The starting design is a nanobody that sits against a largely loop-built surface of a RidA family protein from Gemmatimonadetes. All structures here are predicted, and every binding outcome is computed from them rather than measured.

Target: MAEMMHSVEYLGGRPNSPFSEAVRVGNVLYLAGKLGTVPGEGLVEGGIIPETQQTMRNIEDALERYGSSLDEVVKCTVFLADIADFGDMSRTYMEFFPNDRPARSALAVGGLVLNARVEIECIATVGLPGGDDGDGGS

Starting design: EVQLVESGGGLVQPGGSLTLSCAASGSTFFIFAMAWYRQAPGKKRELVAGIFDDGDIAYADSVKGRFTISRDNAKNSVYLQMNSLRAEDTAVYYCAVFQGMSTAGGHWGQGTLVTVSS

Computed backbone of the complex, before any changes:
């Protein structure tokens, strides 16, 4: 019954984690928030601009793993440790959406763990569920 | 409820070393990040070092190269190896744990005093 109405896939989650990296519902992909980390190296240095760049790259990488792209992003939510970083964040963020821009909310929070300056979560459409890119080309 | 027990503080001479330890106990739960903060008299509390559940790390600039953070997920414990200690490292050191990316709901230890004095 469920597989005949809507597919729901919980992606990148682990049994000991309270959340998935992403959840796909039909043709929509919901990403958990990303920080400006490099796997195995931690948060990038240099503050809001390099952290926004790396956060967006991490989002792009997750989207690609799950069959989507930045061009399919429809909504982002930006959480800032300090609202004073909004201008630099926004200018950096815009470089990743040169054409059509997703809906966006941006707000300051009481703090992000480990001195992170920004967290971004995105929602995207997805063309094909589950790894069918090899047969349809790239 | 989560309970945090810090240990390892004390008096040390400049250039010396200390290892701080913190164990989280109580109800089993997912610990997203563990961190050490410090607060010197008259100053605001600041991050010293933090470590995510996947092992990614953040250090304050003032301690890079001198301090090393590590985490044992099986024991819900976090450690801070402090080398080449300086007078300006004197502070109460607090262990903190977070279940998400916001600090607003963090759990904090009572603190352990580190004094660097000749």
């Amino acid at each position: 019954m469920a597989e005949m109405m809507h597919s729901v896939e919980y992606l990148g989650g682990r049994p000991n984690s309270p959340f998935s990296e992403a959840v796909r519902v039909g043709n929509v992909l919901y990403l958990a928030g990303k920080l400006g980390t490099v796997p195995g190296e931690g948060l990038v240095e240099g503050g809001i601009i390099p952290e926004t760049q790396q956060t967006m790259r991490n989002i792009e990488d997750a989207l690609e793993r799950y069959g989507s792209s930045l061009d399919e992003v429809v909504k982002c939510t930006v959480f800032l440790a300090d609202i004073a970083d909004f201008g630099d964040m926004s200018r950096t963020y815009m470089e990743f959406f040169p054409n059509d821009r997703p809906a966006r909310s941006a707000l300051a929070v009481g703090g992000l763990v480990l001195n992170a300056r920004v967290e971004i979560e995105c929602i995207a459409t997805v063309g094909l569920p589950g790894g069918d890119d090899g047969d349809g080309g790239s | 409820e989560v309970q945090l027990v810090e240990s390892g503080g004390g008096l040390v001479q400049p250039g010396g070393s200390l290892t701080l330890s913190c164990a989280a106990s109580g109800s089993t739960f997912f610990i997203f990040a563990m961190a050490w903060y410090r607060q010197a008299p008259g100053k605001k509390r600041e991050l010293v070092a933090g470590i995510f559940d996947d092992g990614d790390i953040a250090y304050a600039d003032s301690v890079k190269g001198r301090f090393t953070i590590s985490r044992d997920n099986a024991k819900n414990s976090v450690y801070l190896q402090m080398n080449s200690l300086r007078a300006e490292d004197t502070a109460v050191y607090y262990c903190a744990v977070f279940q998400g990316m916001s600090t607003a709901g963090g759990h904090w230890g009572q603190g352990t005093l580190v004094t660097v004095s000749s």

The binder's Phe32, Ala33, Leu47, Phe52 and Phe98 gather around target Val113 and Leu114. In CDR3, Met101 and Thr103 make main-chain hydrogen bonds to target Val113 and Gly111, respectively. Elsewhere, binder Phe30 lies along target Asn16 to Pro18, and framework Lys64 forms a salt bridge with target Glu45. This is our first parent sequence, and a parent stays until a design outranks it.

If A33Y and T103S are introduced, binding is predicted to weaken sharply. CDR1's Ala33 rests against target Leu114, where a tyrosine may not fit, while serine removes a methyl group beside target Val113. The design cannot be placed reliably, and either replacement could be responsible.

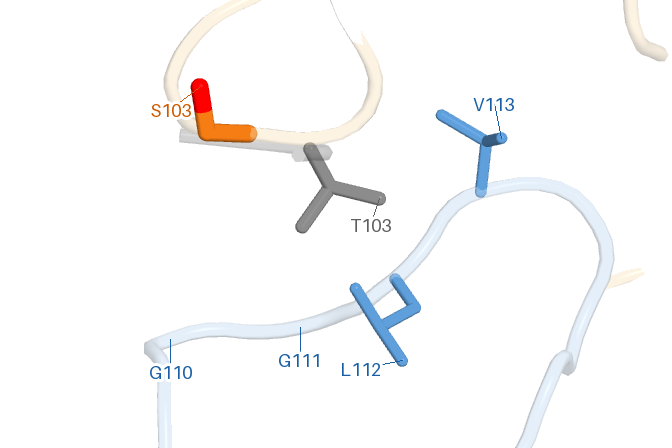
T103S is overlaid on the parent pose near target Gly111 and Val113, with the old side chain gray, the new one orange and target residues blue. Dashes in these pictures mark polar contacts in a single prediction; the text follows the consensus of the predictions, so the two can differ.

For the G50L design, predicted binding deteriorates greatly. Gly50 in CDR2 just grazes target Leu114. Leucine yields no dependable pose, plausibly because it needs space that the target occupies.

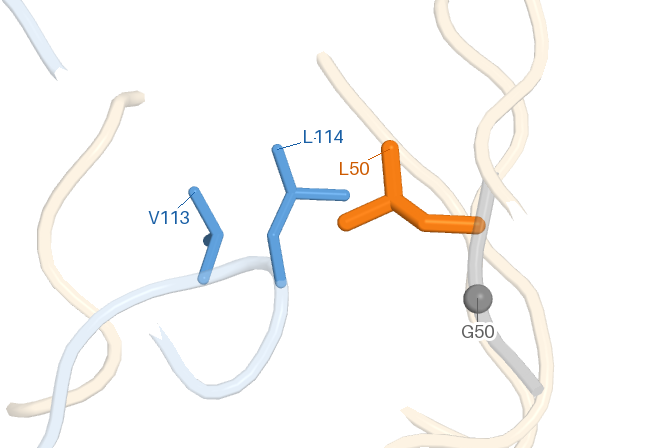
G50L beside target Val113 and Leu114.

Next comes A58F, which diminishes modelled binding. CDR2's Ala58 lightly touches target Leu43 and Leu114. A phenyl ring suits their chemistry but is probably too large, and its placement is uncertain.

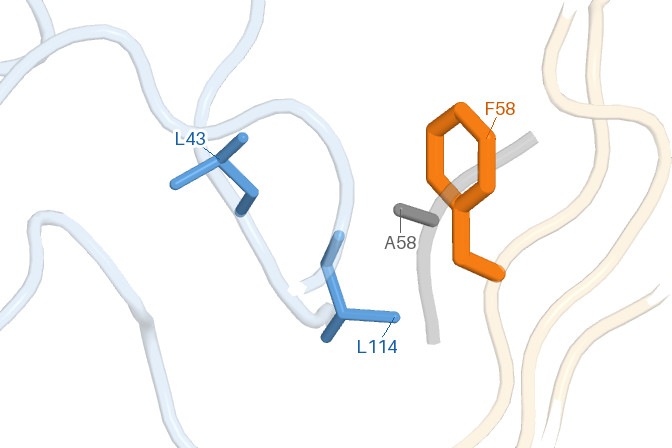
A58F with target Leu43 and Leu114.

If F30H is introduced, binding is expected to weaken. The CDR1 phenylalanine lies against target Asn16, Ser17 and Pro18. A more polar ring may suit that spot less well, though there is no trustworthy pose to confirm it.

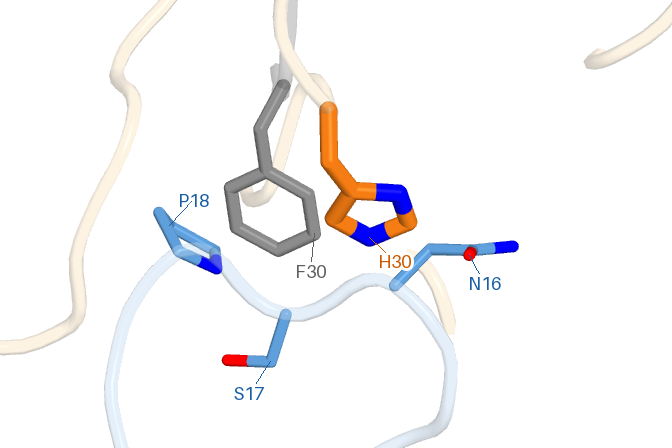
F30H alongside target Asn16, Ser17 and Pro18.

For G50L with I57F, predicted binding deteriorates. Binder Leu50 again risks crowding target Leu114, while Ile57 in CDR2 only skims target Glu41 to Leu43. The loss is smaller than with G50L alone, but the complex is too uncertain to say why.

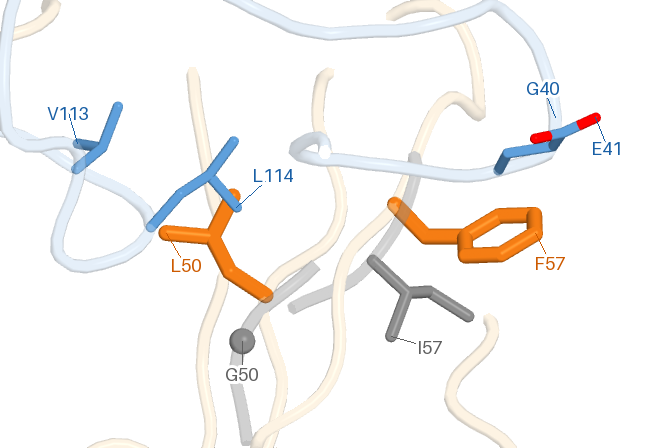
I57F and G50L with target Gly40, Glu41, Val113 and Leu114.

Here F52S and T103Y are examined, and computed binding is greatly diminished. Serine removes a CDR2 ring from target Leu35 and Leu114, while tyrosine adds bulk where CDR3 meets target Gly111. No clear pose emerges; lost hydrophobic contact and crowding are both plausible.

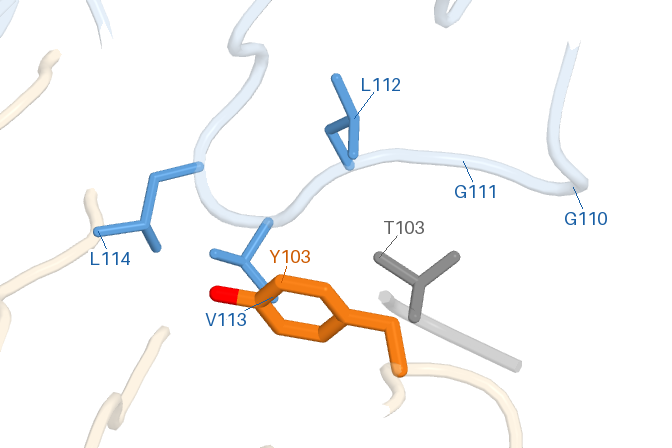
T103Y overlaid on the parent pose, beside target Gly110 to Leu114.

If F30G and M101A are introduced, predicted binding stays about the same. Binder Gly30 merely brushes target Asn16 to Pro18. Binder Ala101 gives up contact with target Leu35 and Glu119 but keeps the main-chain bond to Val113. Both large side chains seem dispensable, unless their effects cancel.

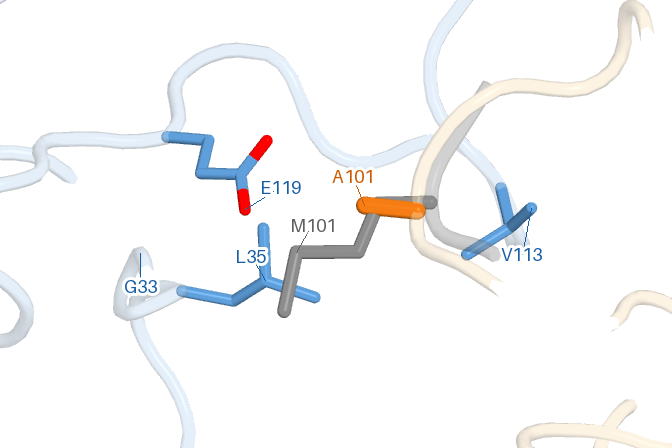
M101A with target Gly33, Leu35, Val113 and Glu119.

For the M101W design, modelled binding deteriorates. The flexible methionine fits against target Leu35 and Glu119, whereas tryptophan leaves the pose unresolved. Since alanine is accommodated, the rigid indole's bulk is the likely trouble.

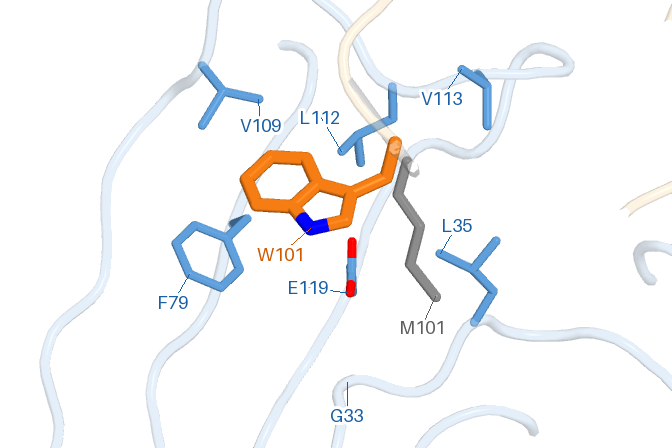
M101W among target Leu35, Phe79, Val109, Val113 and Glu119.

Next, F30L and F32L together diminish predicted binding. These CDR1 rings meet target Asn16 to Pro18, and Phe19 and Val113, respectively; the leucines cannot be placed with confidence. Tolerance of glycine at binder position 30 points toward the loss of Phe32, but histidine's result means F30L could also contribute.

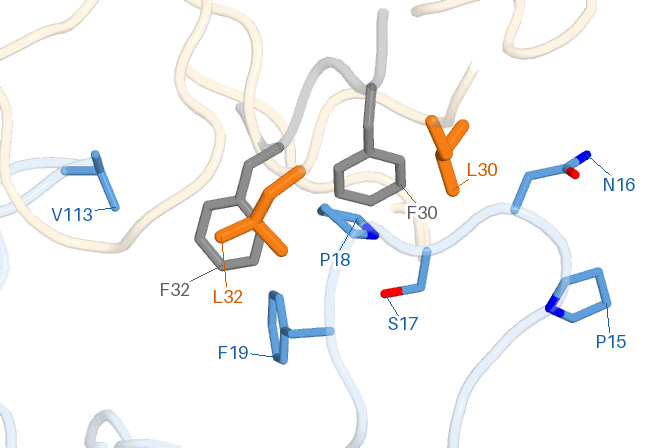
F30L and F32L near target Asn16, Pro18, Phe19 and Val113.

If F30G and S102T are introduced, binding is predicted to improve, and both enter the parent sequence. Binder Gly30 keeps only light contact with target Asn16 and Pro18, while CDR3's Thr102 adds a glancing touch on target Leu112. Binder Met101 now also reaches target Phe19 and Gly33, and binder Asp56 meets target Pro39. The loops may settle more closely, though neither replacement is tested alone.

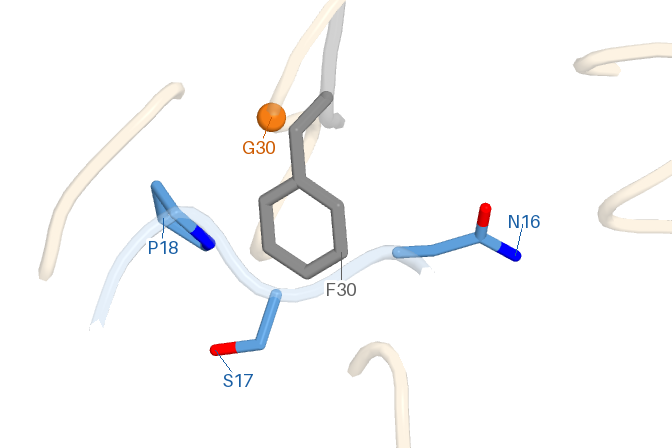
F30G beside target Asn16, Ser17 and Pro18.

For D56S with I57T, modelled binding improves, and both are carried forward. In CDR2, Asp56 contacts target Pro39 and Gly42 and hydrogen-bonds to the Gly40 backbone; serine instead lies against Gly40 and Glu41. Binder Thr57 stays as lightly engaged as isoleucine. Removing a negative charge near target Glu41 may help, but the two effects are not separated.

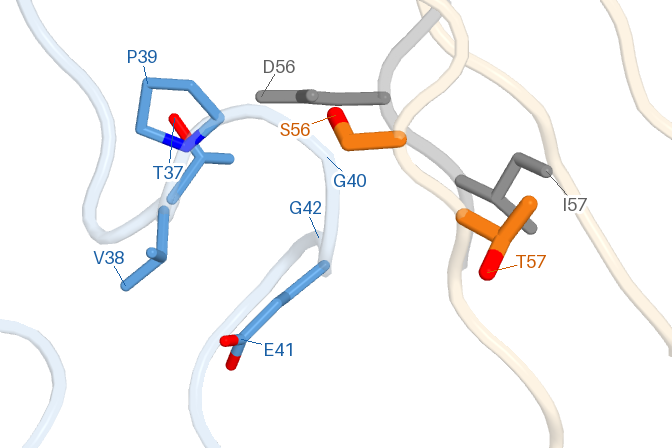
D56S and I57T along target Thr37 to Gly42.

Here M101A and T103G are examined, and predicted binding is severely diminished, with no credible pose. Binder Thr103 lies against target Gly111, Leu112 and Val113. Glycine would shed that packing and might loosen the backbone bonded to Gly111. Given the earlier tolerance of M101A, T103G is the likelier cause.

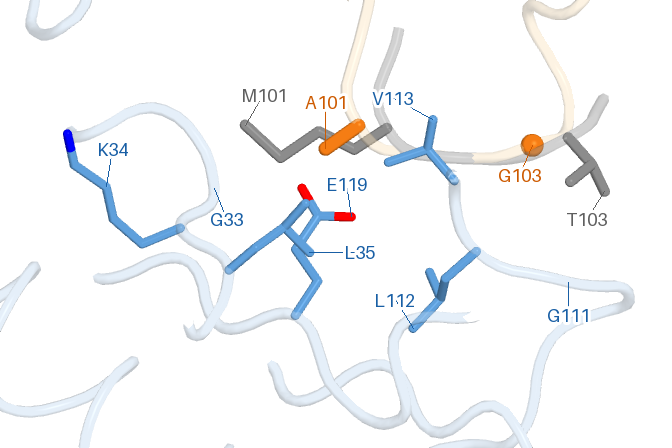
M101A and T103G with target Leu35, Gly111 to Val113 and Glu119.

If F52L is introduced, computed binding improves greatly, and Leu52 joins the parent sequence. The leucine keeps contact with target Leu114 but releases Leu35 and Thr37. Binder Thr57 gains a main-chain bond to target Glu41, and binder Ser56 shifts its packing from target Gly40 to Thr37. Binder Ala33 moves from target Leu114 to Val113, which binder Phe32 leaves. A smaller hydrophobe apparently lets CDR2 pair with the target strand.

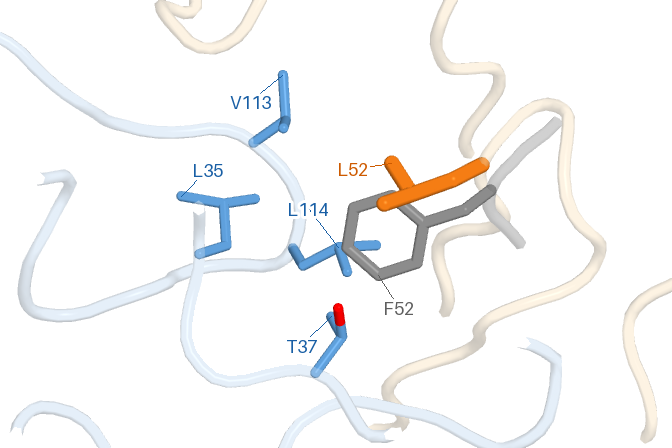
F52L with target Leu35, Thr37, Val113 and Leu114.

For M101A with T102S, predicted binding persists essentially unchanged, so the parent stays. Binder Ala101 loses packing with target Phe19, Gly33, Leu35 and Glu119 but holds its bond to Val113. Binder Ser102 remains peripheral, and its neighbor Thr103 gains a hydrogen bond to the target Gly111 backbone. Backbone pairing seems to matter more than either replaced side chain.

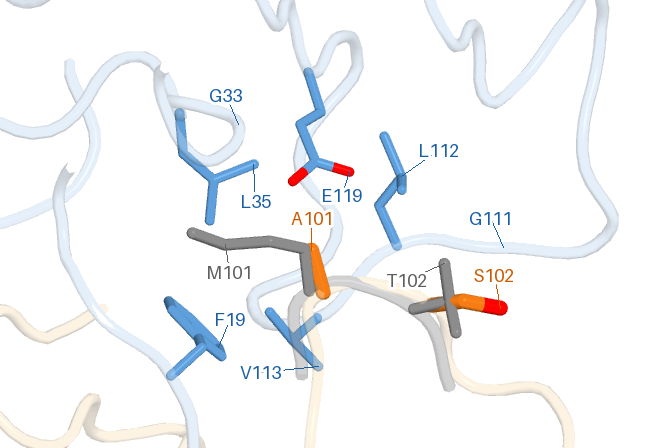
M101A and T102S near target Phe19, Leu35, Gly111 to Val113 and Glu119.

Next are I31T and D53S, which strongly diminish modelled binding and leave the pose in doubt. CDR1's Ile31 only grazes target Asn16, whereas CDR2's Asp53 forms a salt bridge with target Arg14. Losing that charge pair is the natural suspect, though I31T may contribute.

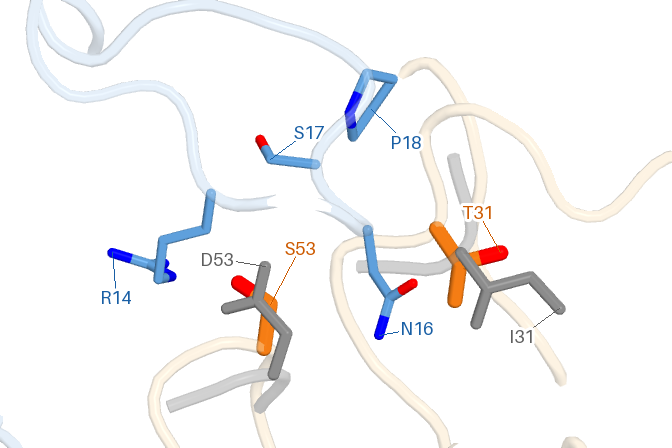
D53S and I31T overlaid on the parent pose, near target Arg14 and Asn16.

If S56R is introduced, binding is expected to stay about the same, and serine is kept. Arginine trades the hydrogen bond to target Gly40 for one to Thr37 and contacts Glu41, but brings its positive charge near target Arg14. Binder Asp54 gains a salt bridge to Arg14, while binder Thr57 loses a hydrogen bond to the target Glu41 backbone. Gains and losses appear to balance.

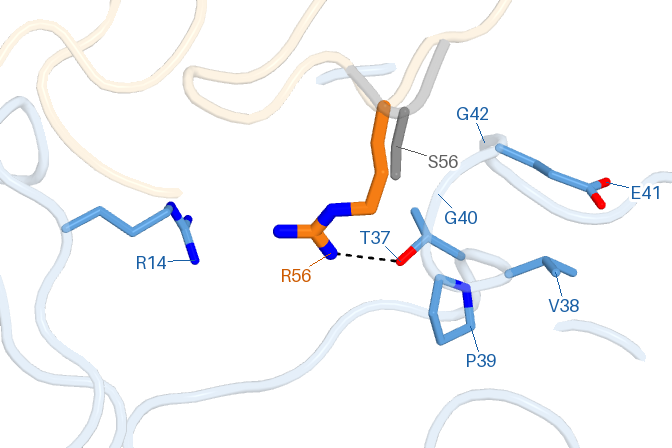
S56R with target Arg14, Thr37, Gly40 and Glu41.

For F29Q with G100M, predicted binding deteriorates sharply. CDR1's Phe29 hardly reaches target Ser17, and CDR3's Gly100 just brushes target Phe19 and Val113. These slight contacts explain little, and the new pose is unreliable. Methionine may crowd the interface, or either replacement may distort its loop.

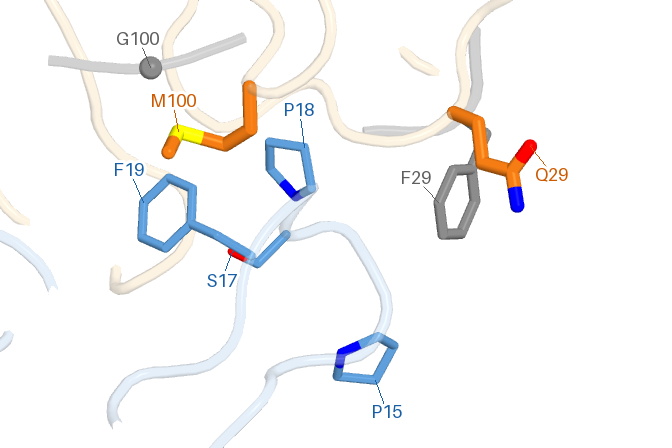
G100M and F29Q overlaid on the parent pose, near target Ser17 and Phe19.

Here M101A is examined alone, and computed binding is essentially unaffected, so methionine remains. Alanine loses target Phe19, Gly33 and Leu35 but retains contact with Glu119 and the main-chain bond to Val113. The long side chain evidently adds little.

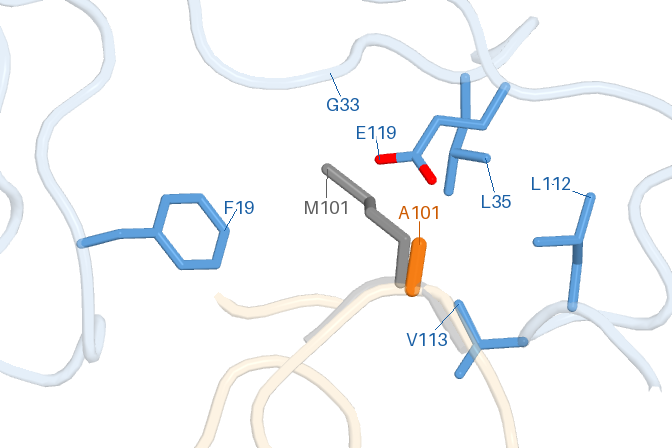
M101A beside target Phe19, Gly33, Leu35, Val113 and Glu119.

The best design carries F30G, F52L, D56S, I57T and S102T. Its interface is confidently modelled, and it is predicted to bind far better than the start.

Final design: EVQLVESGGGLVQPGGSLTLSCAASGSTFGIFAMAWYRQAPGKKRELVAGILDDGSTAYADSVKGRFTISRDNAKNSVYLQMNSLRAEDTAVYYCAVFQGMTTAGGHWGQGTLVTVSS

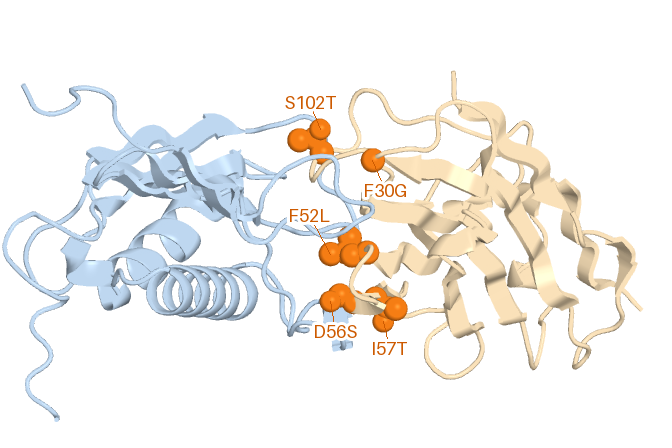
The final complex, with the target pale blue, the binder pale orange and side chains that differ from the start as orange spheres.

The predictions favor a binder that surrounds target Val113 and Leu114 with closely fitted hydrophobes: Ala33, Leu47, Ala58, Phe98 and, at position 52, leucine rather than phenylalanine. Backbone pairing flanks this core, joining binder Thr57 to target Glu41 and Leu43, and binder positions 101 and 103 to target Val113 and Gly111. Small polar residues suit binder positions 56 and 57, methionine or alanine serves at 101, and glycine is accepted at 30.

On the evidence of paired replacements, the predictions also favor keeping binder Thr103, Phe32 against target Pro18 and Phe19, and binder Asp53 opposite target Arg14. The main thing to avoid is added bulk around the core: leucine at binder position 50, phenylalanine at 58, tryptophan at 101 and, less certainly, large side chains at 33, 100 and 103.